Biochemist: The target is carnitine 3-dehydrogenase from Alphaproteobacteria: MDNVFEVYRSVVFPWHCDHIGHMNVRWYAHHFDDAGFHLWTVAGVSHKEMHEKGVGLVVAQIKINYIHEMKQGELLVIRGGFSHVGGKSIRHHMRMHNADTSQLCATQDTIEVFFDPETRKADVMPDYYRDKLTPLVVDFEKYKD

The starting design is a 63-residue minibinder: SEAFFMDAEGRRQALDLVRERLAYRMGGDNLTADQQARLEEIMREATLEADYEGETVTITFPF

Folding the sequences together gives this model.
């Protein structure tokens, strides 16, 4: 799995949890969002560079599948990769595991679109980014943890 | 697990998180008036769907 990267780790702290000690669903979303920044960086793409080049990137859809609870004191790890390169969109898939037990706890699929900041409309993915991302695509239907 | 459903408060918290993260991506703690208006427009048009049988939440933005 050359193109599935470890992109995030955290501890389930008390302030992440509800009153019974389980990580709240908003913190799953929070960690996936943070992991998304790291995924782009590991792929060699800087959001700062995109901004300087006038290239906009926005999230069009987030889909989170909640599989198993995580408890206070447990460790999480997120691994992810890019799942599809479209004409103006890029999709990525991330998987959250309990680092102690290896249990898959959640997944996130994300669709981001390139857009022109001036028109505020979706725009064709620049060739530079298409060329960087296309070789990184993973078929997650066949992926085994 | 009994804990994996999203009621109205959970949906609000998820949208609040998304708003906070989008605002940060636009301009951090100090959005311009134009950036603030853009954020409000985006959040007004965002949708959230929850599938409690599959324990899946989908948030869609108008892009």
């Amino acid at each position: 799995m050359d193109n599935v990267f470890e992109v995030y780790r955290s501890v389930v702290f008390p302030w992440h949890c509800d009153h019974i000690g389980h990580m709240n669903v908003r913190w799953y979303a929070h960690h996936f969002d943070d992991a998304g920044f790291h995924l782009w960086t590991v792929a060699g793409v800087s959001h700062k560079e995109m901004h300087e080049k006038g290239v906009g990137l926005v999230v069009a859809q987030i889909k989170i599948n909640y599989i198993h609870e995580m408890k206070q004191g447990e460790l999480l790890v997120i691994r992810g990769g890019f799942s599809h390169v479209g004409g103006k969109s890029i999709r990525h898939h991330m998987r959250m595991h309990n680092a102690d037990t290896s249990q898959l706890c959640a997944t996130q699929d994300t669709i981001e679109v390139f857009f022109d900041p001036e028109t505020r409309k979706a725009d064709v993915m620049p060739d530079y980014y298409r060329d960087k991302l296309t070789p990184l695509v993973v078929d997650f239907e066949k992926y085994k943890d | 697990s009994e804990a994996f459903f999203m009621d109205a408060e959970g949906r609000r918290q998820a949208l609040d998180l998304v708003r906070e993260r989008l605002a940060y991506r636009m301009g951090g703690d100090n959005l311009t008036a134009d950036q603030q208006a853009r954020l409000e427009e985006i959040m007004r048009e965002a949708t959230l769907e929850a599938d409690y049988e599959g324990e899946t939440v989908t948030i869609t933005f108008p892009f």

Where does it sit?

Structural biologist: All structures and outcomes here are computed predictions, untested by experiment. The binder's second strand pairs with a target strand through backbone hydrogen bonds to Ala60, Ile62, Ile64 and Tyr66. Its first helix lies against the target's Ala29, His30, Asp33 and Phe37, and its second meets target Arg120. Its N-terminal loop reaches target Tyr66, His68 and Glu69.

Biochemist: Is the binder substitution Phe61Tyr likely to harm binding?

Structural biologist: Yes, it is predicted to be harmful. Binder Phe61 rests against target Val59 and Ala60. Tyrosine adds a hydroxyl that may be hard to accommodate on this nonpolar patch, and the design has no reliable placement on the target.

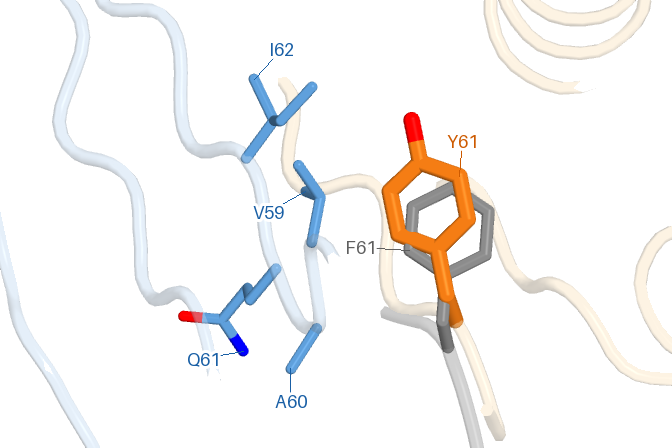
Phe61Tyr beside target Val59, Ala60 and Ile62, with the old side chain gray, the new one orange and target residues blue. Dashes in these pictures mark polar contacts in a single prediction; the text follows the consensus of the predictions, so the two can differ.

Biochemist: Does Glu20Tyr strengthen or weaken the complex?

Structural biologist: It weakens the predicted complex. Glu20, in the binder's first helix, has no consistent target contact, yet with tyrosine the docking becomes uncertain. The contacts don't explain why.

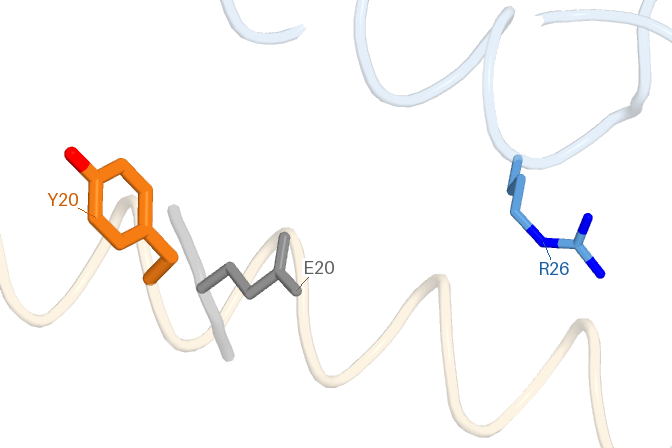
Glu20Tyr shown with target Arg26.

Biochemist: Give a verdict on Ser1Tyr with Phe61Trp: tighter, looser or the same?

Structural biologist: Looser, as modelled. Binder Ser1 hydrogen-bonds to target Glu69, while Phe61 lies on target Val59 and Ala60. Both replacements are bulkier and may fit poorly, but no dependable arrangement emerges, and I can't assign the loss to either.

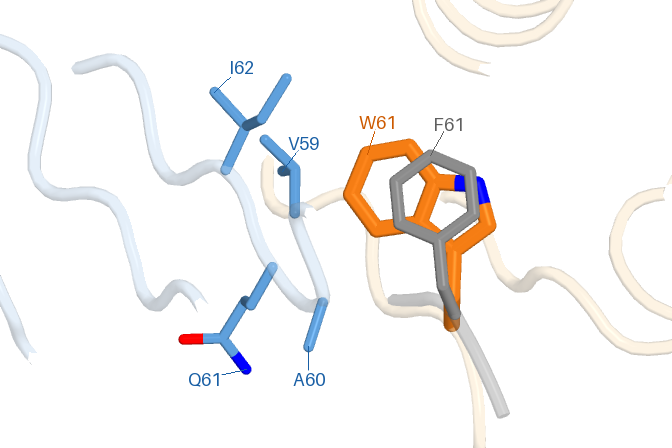
Phe61Trp beside target Val59, Ala60 and Ile62.

Biochemist: Suppose I claim Val57Pro binds better than the starting design. Do you agree?

Structural biologist: I disagree; it is predicted to bind far worse. Binder Val57 pairs its backbone with target Ile64 and touches Tyr66. Proline lacks the amide hydrogen and restricts the backbone, so it probably disrupts strand pairing. No convincing complex remains.

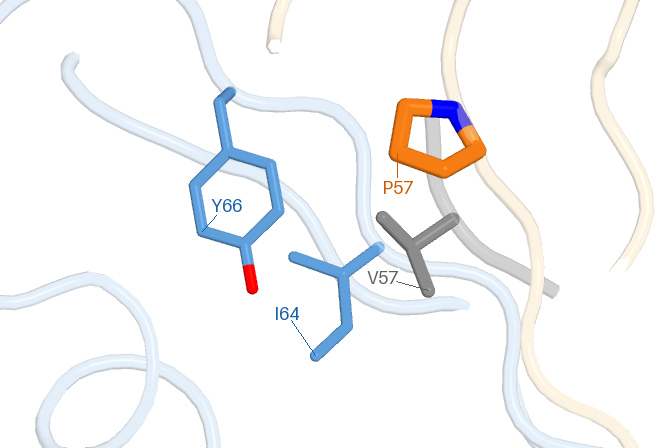
Val57Pro laid onto the earlier design's pose, beside target Ile64 and Tyr66.

Biochemist: Does Thr60Phe leave binding intact?

Structural biologist: No, it impairs predicted binding. Binder Thr60 hydrogen-bonds to target Gln61. A phenyl ring cannot replace that polar interaction, which may be why the binder's position becomes uncertain.

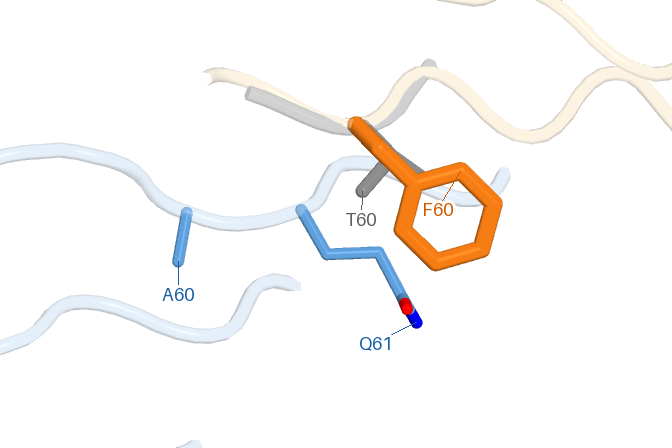
Thr60Phe beside target Ala60 and Gln61.

Biochemist: Would Thr58Phe hurt how the binder sticks?

Structural biologist: Yes, it's predicted to hurt. Binder Thr58 also lies against target Gln61, and the phenylalanine design docks unreliably. A small, strand-favoring threonine plausibly suits this polar neighbor better than a large ring.

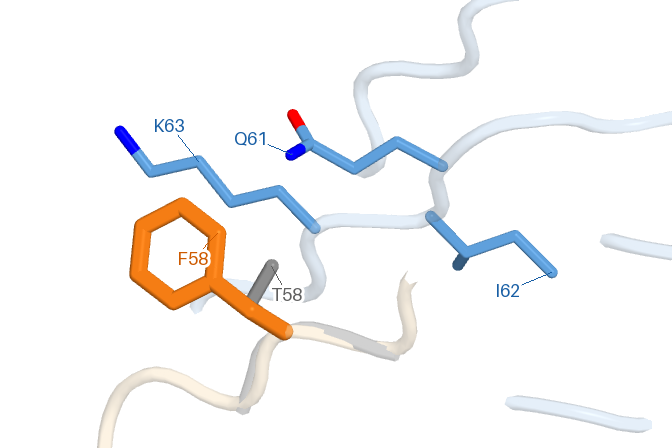
Thr58Phe beside target Gln61, Ile62 and Lys63.

Biochemist: Is Arg38Trp likely to be harmful?

Structural biologist: No, it is predicted to be beneficial. Arg38, in the binder's second helix, puts a positive charge beside target Arg120. Tryptophan contacts both Arg120 and target Phe115, and binder Asp34 gains a salt bridge to Arg120. Relieved repulsion and broader packing probably both help. This design becomes the current lead.

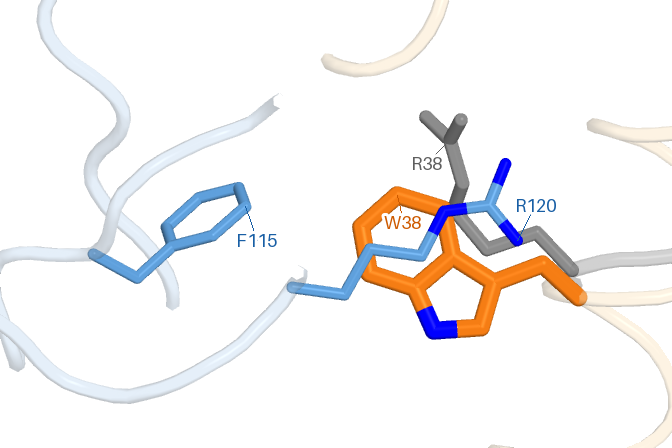
Arg38Trp beside target Phe115 and Arg120.

Biochemist: Do Tyr24Lys and Arg25Pro together strengthen or weaken that complex?

Structural biologist: They weaken it in the prediction. In the current lead, both binder residues touch target Phe37, and Arg25 forms a salt bridge with target Glu112. Neither replacement holds a contact. Binder Phe4 also trades target Ile67, His68 and Glu69 for Val25. Proline may distort the helix, though the two effects aren't separated.

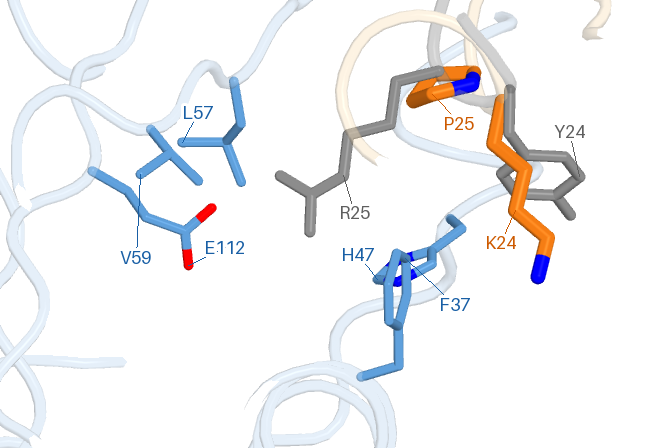
Tyr24Lys and Arg25Pro with target residues including Phe37 and Glu112.

Biochemist: What is the verdict on Trp38His: tighter, looser or the same?

Structural biologist: Computed binding is looser. Histidine keeps target Arg120 but loses Phe115, and binder Tyr24 loses target Phe37. The smaller ring suggests that tryptophan's reach matters, beyond simply removing arginine's charge.

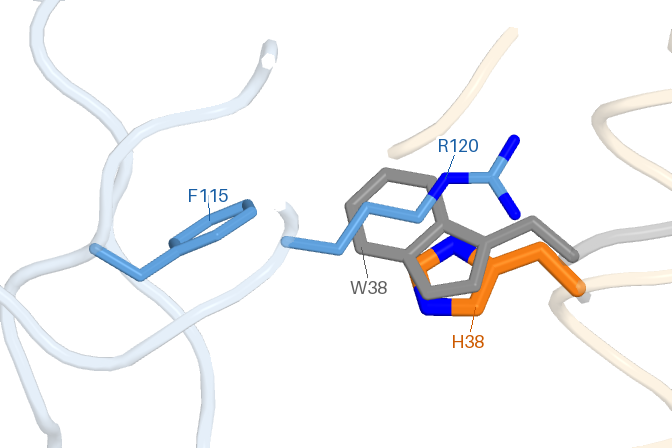
Trp38His shown with target Phe115 and Arg120.

Biochemist: Thr56Tyr with Ile59Val beats the current lead: agree or disagree?

Structural biologist: Disagree; it is expected to bind worse. Binder Thr56 touches target Lys63 and hydrogen-bonds to Asn65; tyrosine touches both without that bond. Valine preserves the backbone pairing with target Ile62 but offers less nonpolar surface. Binder Phe4 also loses target Ile67 and His68. Either substitution could be responsible.

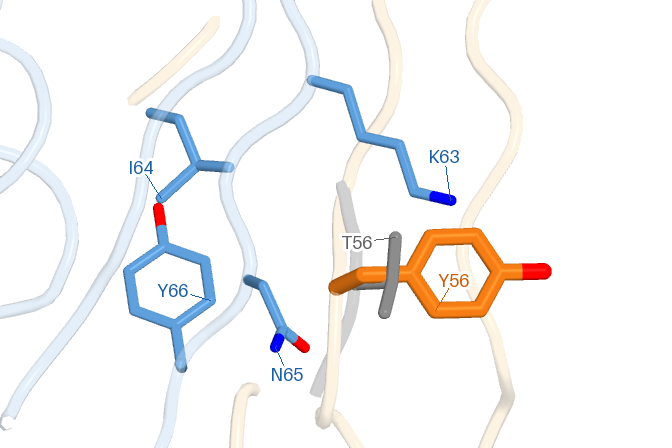
Thr56Tyr beside target Lys63 through Tyr66.

Biochemist: Does Leu17Phe leave binding intact?

Structural biologist: Yes, and it improves predicted binding. Leu17, in the binder's first helix, sits on target Ala29 and His30. Phenylalanine keeps both and reaches Asp33, apparently covering more of the target helix. It joins Trp38 in the current lead.

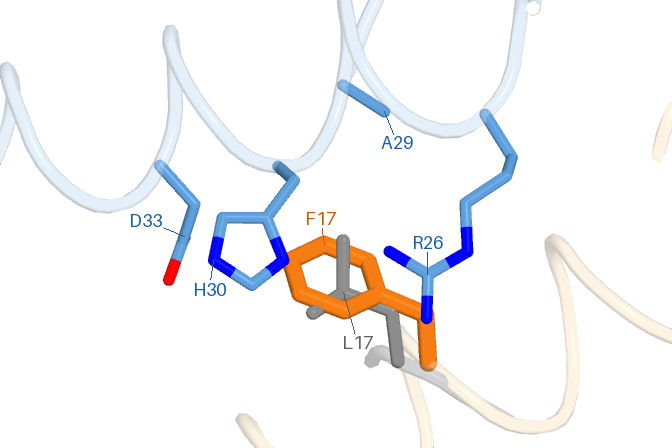
Leu17Phe beside target Arg26, Ala29, His30 and Asp33.

Biochemist: Would Phe61Asp hurt binding?

Structural biologist: Yes, it's predicted to hurt badly. Aspartate replaces the ring against target Val59 and Ala60 with a short, charged group that is probably costly to bury. The binder no longer has a credible placement.

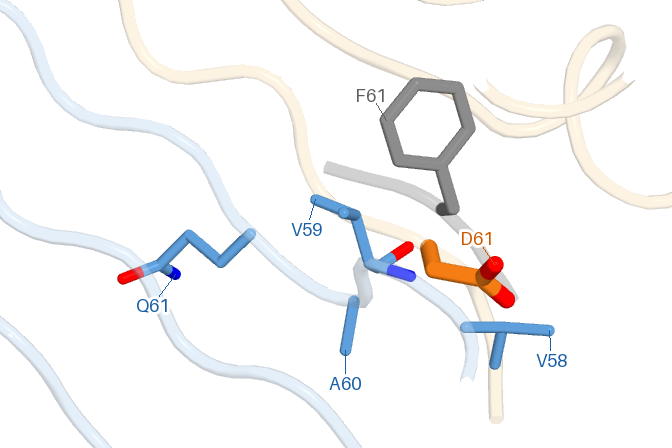
Phe61Asp shown with target Val58 through Gln61.

Biochemist: Is Ala14Leu likely to harm binding?

Structural biologist: No, a benefit is predicted. Ala14, in the binder's first helix, makes no lasting contact, whereas leucine grazes target Arg26, Ala29 and Tyr66. It may fill spare space, although such light contacts explain little. The current lead takes on Leu14.

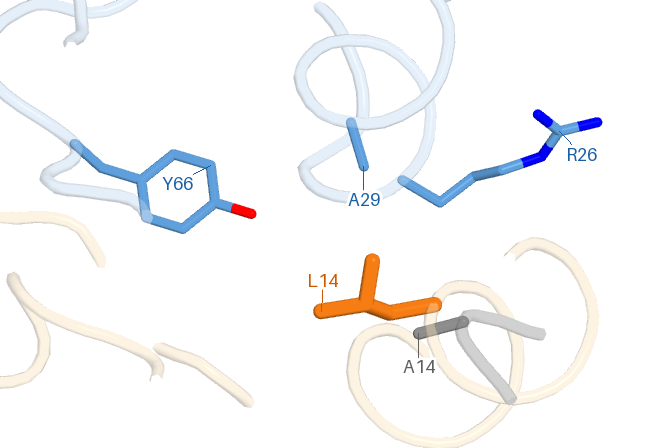
Ala14Leu shown with target Arg26, Ala29 and Tyr66.

Biochemist: Does Glu55Trp strengthen or weaken the complex?

Structural biologist: Neither, as modelled. The backbone bond to target Tyr66 persists. Tryptophan adds packing against that tyrosine, but binder Thr56 loses its hydrogen bond to target Asn65, so the changes may cancel. Glu55 stays.

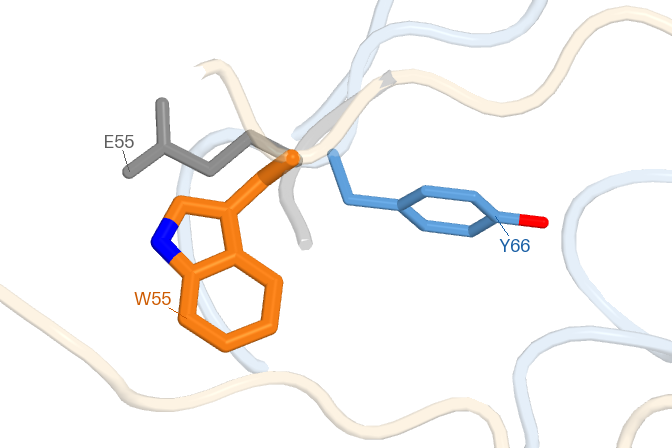
Glu55Trp beside target Tyr66.

Biochemist: And Phe5Asn with Gly54Thr: tighter, looser or the same?

Structural biologist: Tighter, by prediction. Neither original loop residue holds a steady contact. Now binder Asn5 brushes target Asp18 and Val25, and Thr54 makes a backbone hydrogen bond to target Asn65. The binder's N-terminal contacts shift: Glu2 gains target His22, Ala3 gains target Tyr66 and His68, and Phe4 releases target Tyr28, Ile67 and His68. Both substitutions enter the current lead, with the credit unresolved.

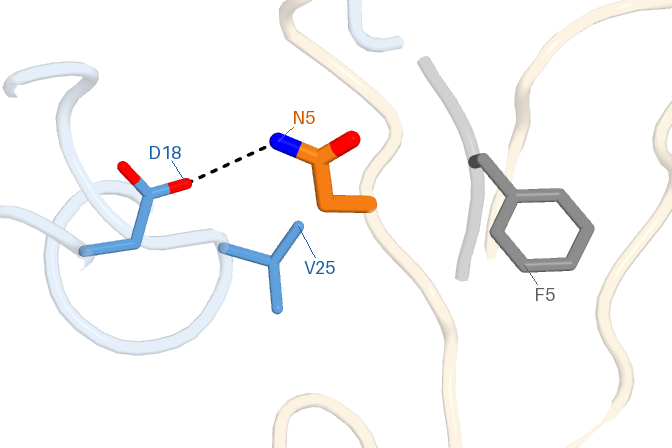
Phe5Asn shown with target Asp18 and Val25.

Biochemist: Say I claim Glu2Arg improves on the current lead. Do you agree?

Structural biologist: I disagree; predicted binding is about equal. Either side chain in this binder loop lies against target His22 and Glu69. Reversing the charge brings no salt bridge, and Glu2 stays.

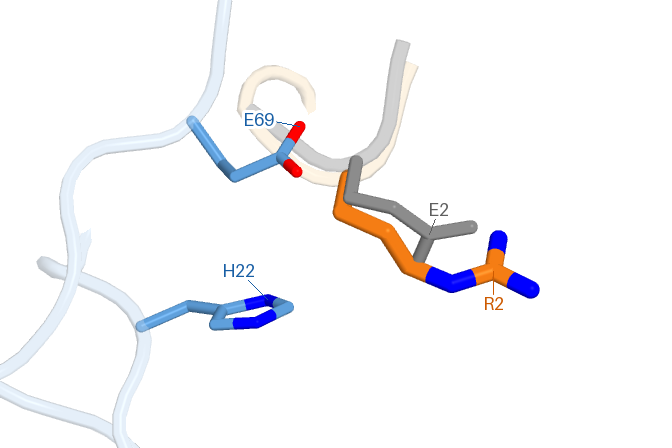
Glu2Arg beside target His22 and Glu69.

Biochemist: Does Asn5Ser leave binding intact?

Structural biologist: Yes, it is essentially untouched in the prediction. Serine still skims target Val25 but loses the faint contact with Asp18, suggesting that asparagine's amide contributes little. The current lead keeps Asn5.

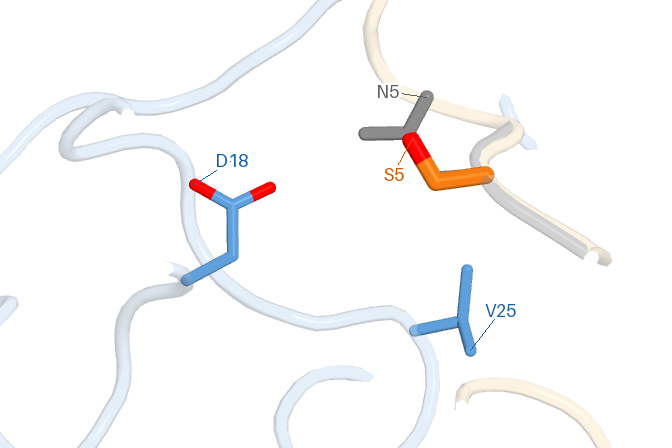
Asn5Ser shown with target Asp18 and Val25.

Biochemist: Would Glu2Lys hurt how it sticks?

Structural biologist: No, no real effect is expected. Lysine keeps glutamate's contacts with target His22 and Glu69, as arginine does, so charge seems unimportant here. It isn't carried forward.

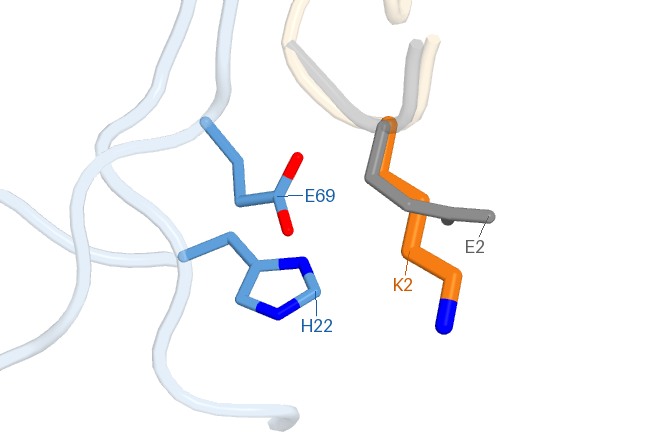
Glu2Lys beside target His22 and Glu69.

Biochemist: Is Tyr24Gln likely to be harmful?

Structural biologist: No, it is predicted to be neutral. Glutamine gives up binder Tyr24's contact with target Phe37, so that packing appears dispensable, though Tyr24 stays. This hints that proline is the costlier partner in the Tyr24Lys and Arg25Pro design, without proving it.

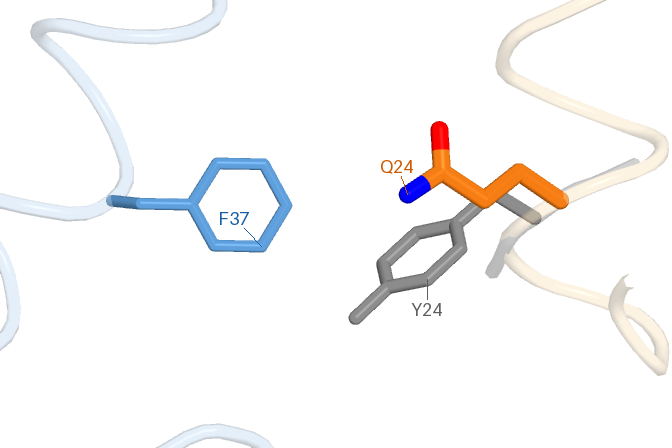
Tyr24Gln shown with target Phe37.

Biochemist: Which design ranks best overall?

Structural biologist: The one combining Phe5Asn, Ala14Leu, Leu17Phe, Arg38Trp and Gly54Thr, predicted to bind far better than the start: SEAFNMDAEGRRQLLDFVRERLAYRMGGDNLTADQQAWLEEIMREATLEADYETETVTITFPF

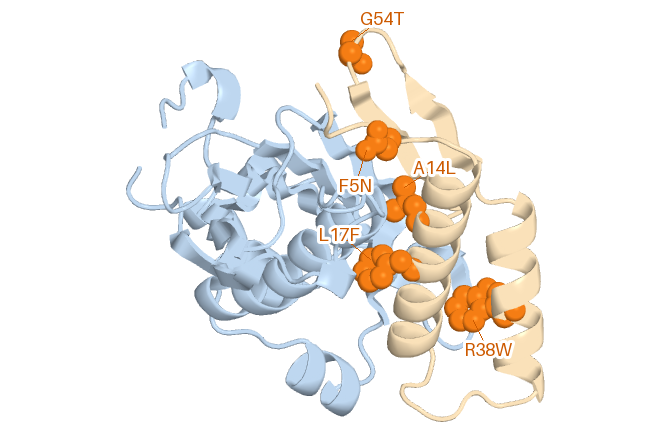
The whole final complex, with the target pale blue, the binder pale orange and side chains that differ from the start as orange spheres.

Biochemist: So what does this target want from a binder?

Structural biologist: The predictions favor an unbroken strand, with binder positions 55, 57, 59 and 61 paired to the target backbone. They prefer phenylalanine at 61 against target Val59 and Ala60, and threonines at 58 and 60 beside target Gln61, perhaps also at 56 beside target Asn65.

On the binder's helices, they favor larger hydrophobic residues at particular sites: Leu14 and Phe17 near target Ala29, and Trp38 across target Phe115 and Arg120. Complementary charges accompany these, with binder Arg21 and Arg25 meeting target Asp33, and binder Asp34 meeting target Arg120. Loop residues Asn5 and Thr54 are favored as a pair, while binder positions 2, 5, 24 and 55 tolerate some variation.

The predictions argue against proline in the pairing strand and probably in the first helix, aspartate or tyrosine at 61, phenylalanine at 58 or 60, tyrosine at 20, and a positive charge facing target Arg120.